Q: The target is an exonuclease from Nakamurella, possibly a single domain of it: MRADLPGARTRAEQFDQAVLDAAAEMELRWPKDIASIDFAVDDVPPVPAGPIVPHQDIVLDGGVPLTRFTPPGVDSRGRATRARIVVYRRPLELRAGDSGDLADLVAEVLAEQISAVLGGGDAG

The starting design is a 68-residue minibinder: SNKMREYLVKYDVDYEKNGQEEVEEYEERIRVPESERFRFLSEIREEKKKKYGDNFIVFLKKVEEIDQ

Modelled complex:
């Protein structure tokens, strides 16, 4: 196990770093809006019951979600929930392939998701 | 950089219990080298796997460096 070496990174850690760096970049571009959005990484999107219809809350590649936005709301227990974006690791890794540009792709797709949500919503 | 930094990390764990979606909120102070901030997320997942198994998601709410 190489987890105790400072420079060694697993593929999952490389992806986590890319998402954290991208989120920091998005905070510079949209500082007030990003403060209210929670971020997560998941390996694969949920299996849909049917075809996913294009929507401002989902960035798709060939019908496969790369990211998904969930607006703020109320959970099943009546508690307020914050806005969320989930970034899906496996589809993004597949799209990046062996190029080594995974970090740039993550930042691009995250920016696309945030732009779609903010541009699709009315200005406050 | 090998300088240790302390972060206040607020996060939620979404999981399923008895067929119901559940959320547990966490707030932790984590010390890591500045160049290795990614490690707190992987460490959180390893720790939470012991409690929640394989079916959970960590949502980062806030990662803030603690000033001295």
């Amino acid at each position: 196990m190489r987890a105790d070496l400072p420079g060694a990174r697993t593929r999952a850690e490389q992806f986590d770093q890319a998402v954290l760096d991208a989120a920091a970049e998005m905070e510079l571009r949209w500082p007030k809006d990003i403060a209210s959005i929670d971020f997560a990484v998941d390996d694969v999107p949920p299996v849909p019951a049917g075809p996913i219809v294009p929507h401002q809350d989902i960035v798709l590649d060939g019908g496969v979600p790369l990211t998904r936005f969930t607006p703020p709301g109320v959970d099943s227990r009546g508690r307020a929930t914050r806005a969320r974006i989930v970034v899906y690791r496996r589809p993004l890794e597949l799209r990046a392939g062996d190029s080594g540009d995974l970090a740039d792709l993550v930042a691009e797709v995250l920016a696309e998701q945030i732009s779609a949500v903010l541009g699709g919503g009315d200005a406050g | 950089s090998n300088k240790m930094r302390e972060y206040l990390v607020k996060y939620d764990v979404d999981y399923e219990k008895n067929g119901q979606e559940e959320v547990e909120e966490y707030e932790e102070r984590i010390r890591v080298p500045e160049s290795e901030r990614f490690r707190f997320l992987s460490e959180i997942r390893e720790e939470k796997k012991k409690k929640y198994g394989d079916n959970f998601i960590v949502f980062l709410k806030k990662v803030e460096e603690i000033d001295q």

How does it sit?

A: All structures and binding effects here are model predictions, and experiments might show otherwise. The binder's helix lies against a target helix, with its Arg37 and Arg45 forming salt bridges to the target's Asp21 and Asp16. Its third strand runs along a target strand, and acidic residues on its other strands reach the target's Arg77 and Arg84. Substitutions are always in the binder, and their contact partners are always in the target.

Q: The first candidate has I57L and L60I, on the third strand. Ile57 rests on Asp42, and Leu60 makes a backbone hydrogen bond with Phe39. What happens?

A: The pair is predicted to improve binding and becomes the baseline, the best design so far. Ile60 keeps the backbone bond, while Leu57 reaches Ala40 as well as Asp42. Leucine may fit that surface better, though neither substitution is tested alone.

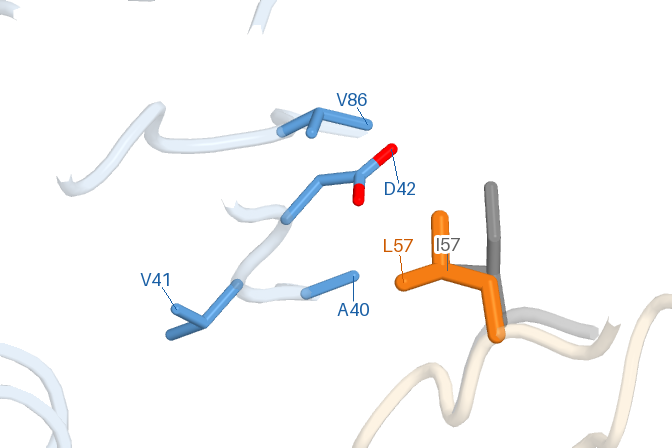
I57L near the target's Ala40 and Asp42, with the old side chain gray, the new one orange and target residues blue. Each close-up shows one of several predicted models, with close polar atoms joined by dashes; the discussion ignores those that don't recur across predictions.

Q: What about F38G, S42T and I60L? On the helix, Phe38 lies against Glu13 and Gln17, and Ser42 hydrogen-bonds to Glu13. Ile60 pairs with Phe39.

A: This is expected to be a stronger binder, and all three are carried forward. Gly38 only grazes the target, Thr42 hydrogen-bonds to Asp16, and Leu60 keeps the strand pairing. Removing the ring may let the helices settle closer, but the credit cannot be divided.

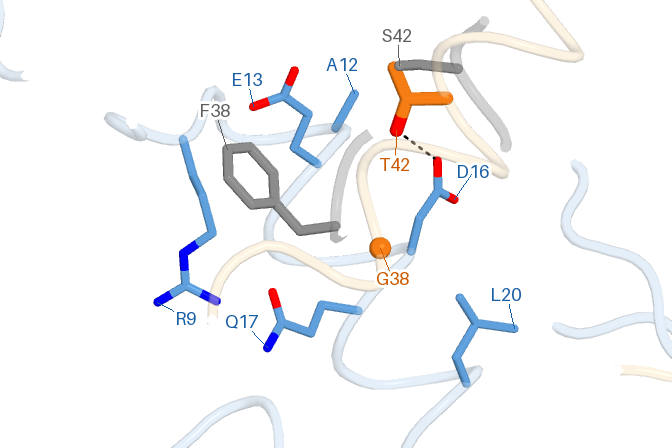
F38G and S42T near the target's Glu13, Asp16 and Gln17.

Q: Next come L41R, L57V and L60R. Leu41 touches Asp16, Leu57 covers Ala40 and Asp42, and Leu60 pairs with Phe39.

A: They are predicted to be severely damaging, and the model finds no reliable placement for the binder. Long, charged arginines may be hard to accommodate where the leucines sat, but there are no dependable contacts to confirm that.

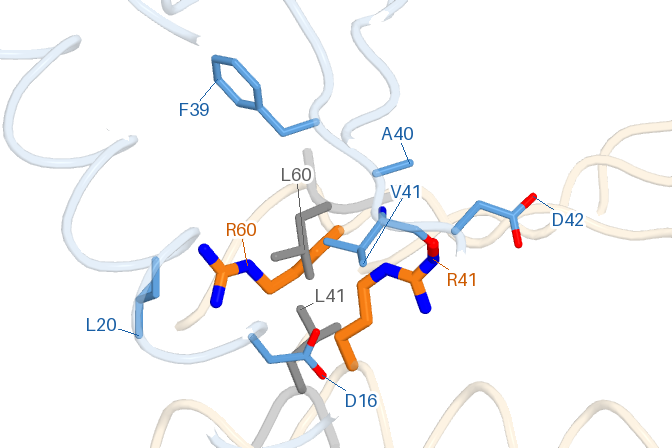
L41R and L60R near the target's Asp16, Leu20 and Phe39.

Q: And E36S with K61L? Glu36 brushes Gln17, and Lys61 leans on Asp38.

A: That candidate is less likely to bind, by the model. Both new residues keep the same partners, so the contacts explain little. Losing a positive charge beside Asp38 is one possible cost.

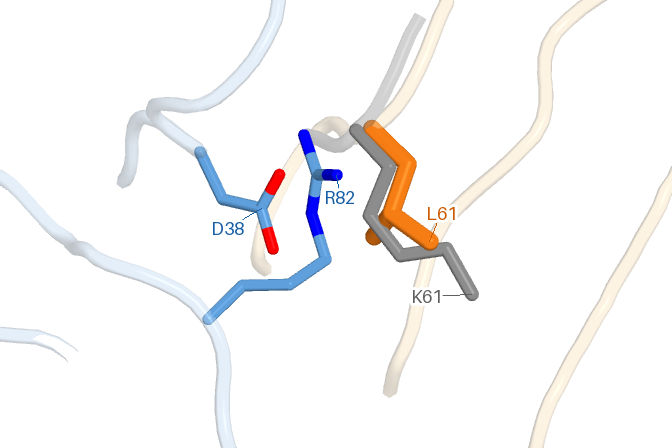
K61L near the target's Asp38 and Arg82.

Q: How do E22W, R45M and L57Q fare? Glu22 forms a salt bridge with Arg77, Arg45 forms one with Asp16, and Leu57 covers Ala40 and Asp42.

A: The model predicts a greatly destabilized complex and cannot settle on how the partners meet. Removing the charge pairs while making position 57 polar could account for it, though their shares are unknown.

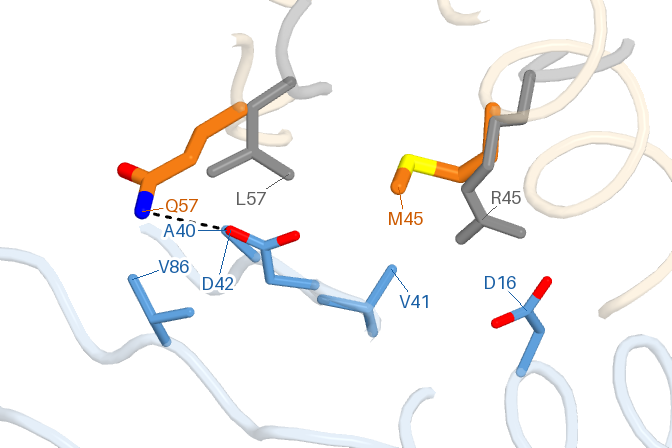
L57Q and R45M near the target's Asp16, Ala40 and Asp42.

Q: Suppose L41F and R45Y replace Leu41 and Arg45, which both contact Asp16.

A: They are predicted to impair binding sharply. Phe41 spreads over Asp16, Leu20, Ala40 and Val41, but Tyr45 loses the salt bridge and only skims Val41. The wider packing apparently cannot offset the lost charge pair, or the rings crowd the interface.

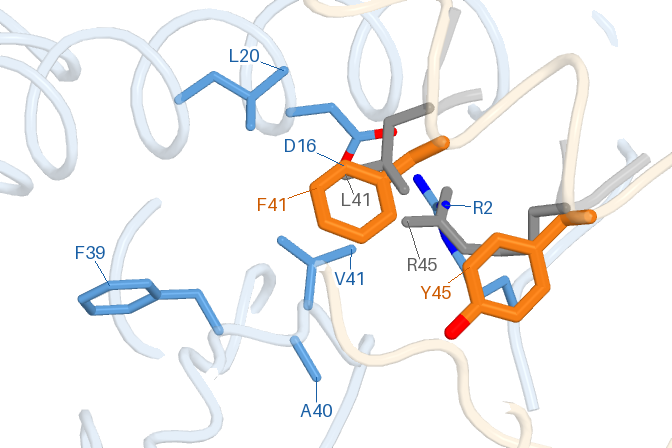
L41F and R45Y near the target's Asp16, Leu20 and Val41.

Q: What does R5K do? Arg5, on the first strand, has no consistent partner.

A: It is predicted to be tolerated, with no real gain, and the baseline stands. Lys5 keeps the charge and likewise makes no lasting contact.

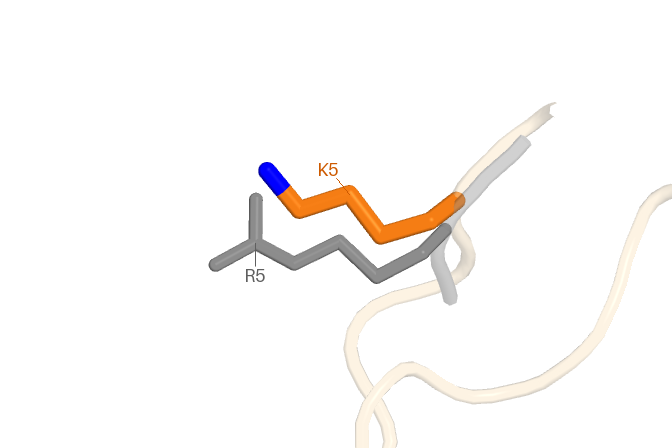
R5K, with no target residue close enough to be drawn.

Q: Now take Q20L, R37K and L41M. Gln20 grazes Arg77, and Leu41 touches Asp16. Arg37 bridges to Asp21, lies on the target's Leu20 and hydrogen-bonds to its backbone.

A: A weaker binder is expected. Position 20 loses its faint contact, Lys37 trades the arginine's contacts for a backbone hydrogen bond to Gln17, and Met41 extends to the target's Leu20 and Val41. These shifts do not single out a cause.

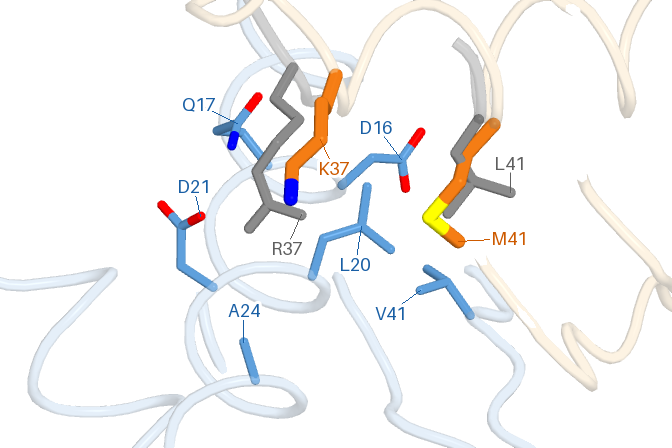
R37K and L41M near the target's Asp16, Gln17, Leu20 and Asp21.

Q: What about R37L alone, replacing that same arginine beside Leu20 and Asp21?

A: It is predicted to be advantageous and joins the baseline. The salt bridge goes, but the binder's Leu37 and Glu34 both make backbone hydrogen bonds to Gln17, and its Arg39 pairs with Glu13. Leucine may let the helix seat better, which would outweigh an exposed salt bridge.

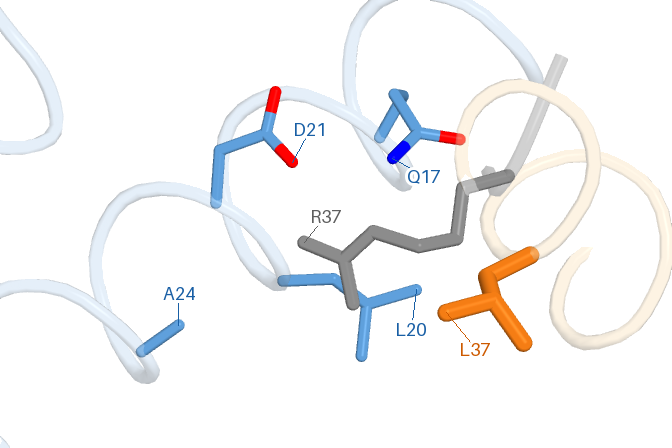
R37L near the target's Gln17, Leu20 and Asp21.

Q: Then G38A with L60A? Gly38 now has a backbone hydrogen bond to Gln17, while Leu60 touches Leu20 and pairs with Phe39.

A: Together they are predicted to destabilize the complex. Ala60 keeps the pairing but loses Leu20. Ala38 presses on Asp16 and Gln17, and the bonds from binder positions 34, 37 and 38 to Gln17 disappear, suggesting a displaced helix.

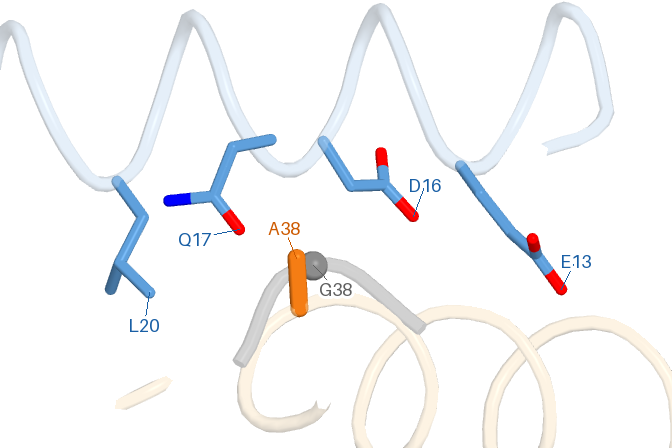
G38A near the target's Asp16 and Gln17.

Q: E25S replaces Glu25, which forms a salt bridge from the second strand to Arg79. What follows?

A: Predicted binding is essentially unchanged, so the baseline stays. Ser25 has no regular partner. The bridge probably contributes little, as is common where water competes for the charges.

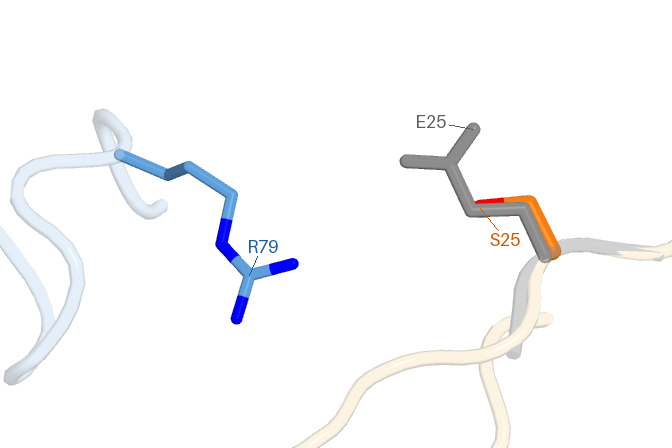
E25S near the target's Arg79.

Q: And G38R, at the glycine that bonds to Gln17?

A: This candidate is far less likely to bind, by the model. Arg38 lies against Gln17, the backbone bonds to that residue vanish, and no salt bridge forms with the nearby acids. There seems to be too little room for it.

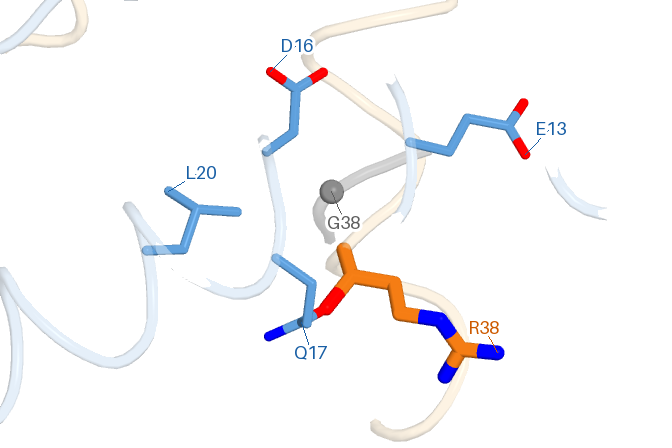
G38R near the target's Glu13, Asp16 and Gln17.

Q: How does G38A do by itself, at that same contact with Gln17?

A: It is predicted to impair binding. Ala38 again meets Asp16 and Gln17 at the expense of the backbone bonds. Even a methyl group appears to hold the helices apart, so this substitution could explain the earlier loss with L60A.

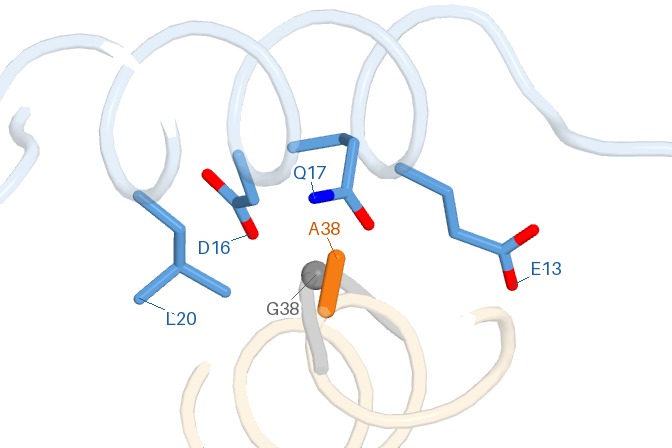
G38A near the target's Glu13, Asp16, Gln17 and Leu20.

Q: Consider V23I, G38V and L41F. Val23 skims Arg79, Gly38 bonds to Gln17, and Leu41 sits on Asp16 and Leu20.

A: They are expected to give a much weaker binder. Ile23 loses its contact, and Phe41 keeps only Leu20. Val38 touches Arg9, Asp16, Gln17 and Leu20, but the backbone bonds to Gln17 are gone. That fits crowding at position 38, though the other substitutions may contribute.

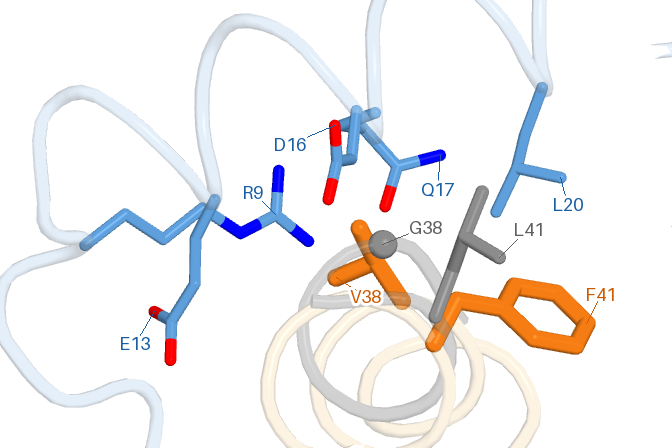
G38V and L41F near the target's Asp16, Gln17 and Leu20.

Q: What of L57M, F59V and L60M? Leu57 touches Asp42, Phe59 covers Asp38, Ala40, Arg84 and Val86, and Leu60 meets Leu20 and Phe39.

A: The set is predicted to be tolerated but no better, and is not kept. Val59 retains only Asp38 and Ala40, Met57 shifts onto Ala40 and Val86, and Met60 keeps just the backbone pairing. Methionine at 57 may partly cover for the missing ring.

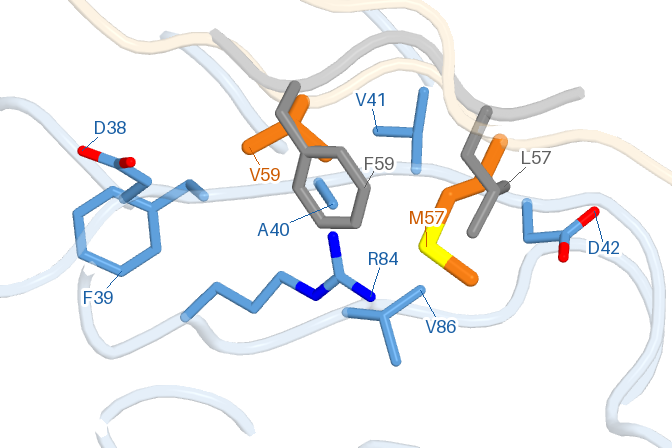
F59V and L57M near the target's Asp38, Ala40 and Val86.

Q: Next are E21R, L37K and L57I. Glu21 hydrogen-bonds to Ser76, Leu37 bonds through its backbone to Gln17, and Leu57 rests on Asp42.

A: The prediction is a large loss of binding. Arg21 hardly reaches Ser76, while Lys37 keeps its bond and touches Leu20, and Ile57 stays on Asp42. The binder's Glu34 loses Gln17. Reversing a charge near the target's arginine-rich loop may be costly, but that effect is not isolated.

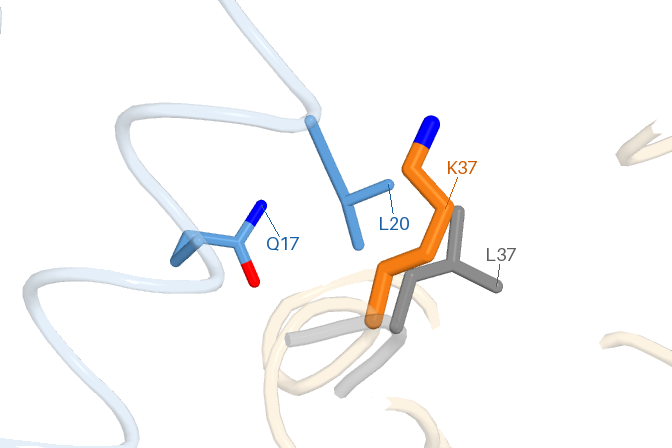
L37K near the target's Gln17 and Leu20.

Q: What happens with V23Y, where Val23 only brushes Arg79?

A: The model expects about the same binding, and the baseline is retained. Tyr23 lies against Arg79, which also gains salt bridges from the binder's Asp12 and Asp14. Contacts with this probably mobile loop seem to add little.

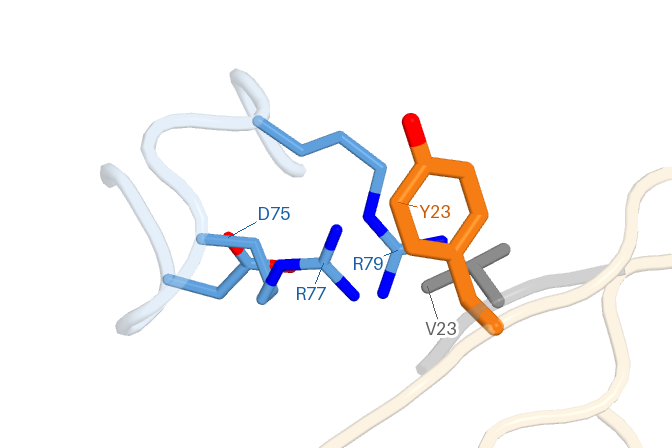
V23Y near the target's Asp75, Arg77 and Arg79.

Q: And Q20K with L37H? Gln20 now has no stable partner, and Leu37 bonds to Gln17.

A: These are predicted to be damaging. Lys20 finds no partner either. His37 rests on Gln17 and hydrogen-bonds to Asp21, but the backbone bonds to Gln17 are lost. Histidine may unseat the helix, although it is not tested alone.

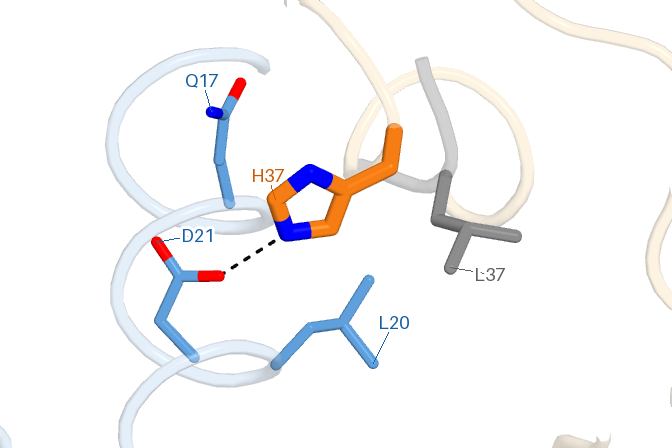
L37H near the target's Gln17, Leu20 and Asp21.

Q: Which design comes out best overall?

A: The one carrying R37L, F38G, S42T and I57L, with position 60 back at leucine. It is predicted to bind far better than the start, and the model is confident of its interface. Its sequence is: SNKMREYLVKYDVDYEKNGQEEVEEYEERIRVPESELGRFLTEIREEKKKKYGDNFLVFLKKVEEIDQ

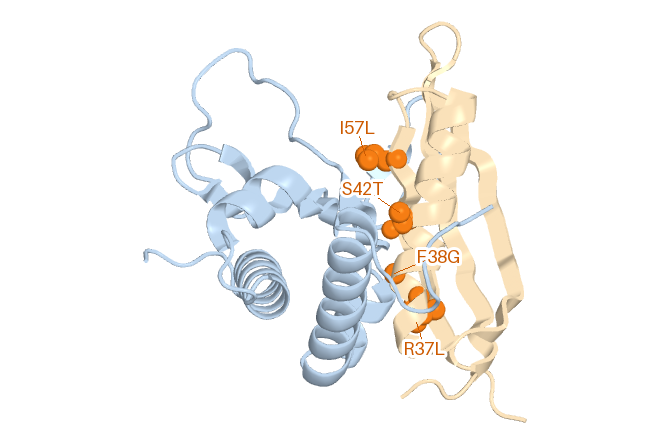
The final complex, with the target pale blue, the binder pale orange and side chains that differ from the start as orange spheres.

Q: So what does this target want from a binder?

A: The predictions favor a helix seated closely against the target's Gln17. The clearest preferences in the binder are glycine at 38, where even alanine costs predicted binding, and leucine over arginine at 37. The best design also has Leu41 against Asp16 and Leu20, with Thr42's hydroxyl and Arg45's charge meeting Asp16, though those positions change only alongside others.

On the third strand, the predictions favor nonpolar side chains at 57, 59 and 60, with some freedom in shape, and backbone pairing with the target's Phe39. Binder Lys61 beside Asp38, and Glu21 and Glu22 facing the loop, are tentatively worth keeping, whereas positions 5, 23 and 25 accept the substitutions tried. Avoid any side chain at 38, and be wary of bulk at 41, a charge at 60 or an uncharged residue at 45.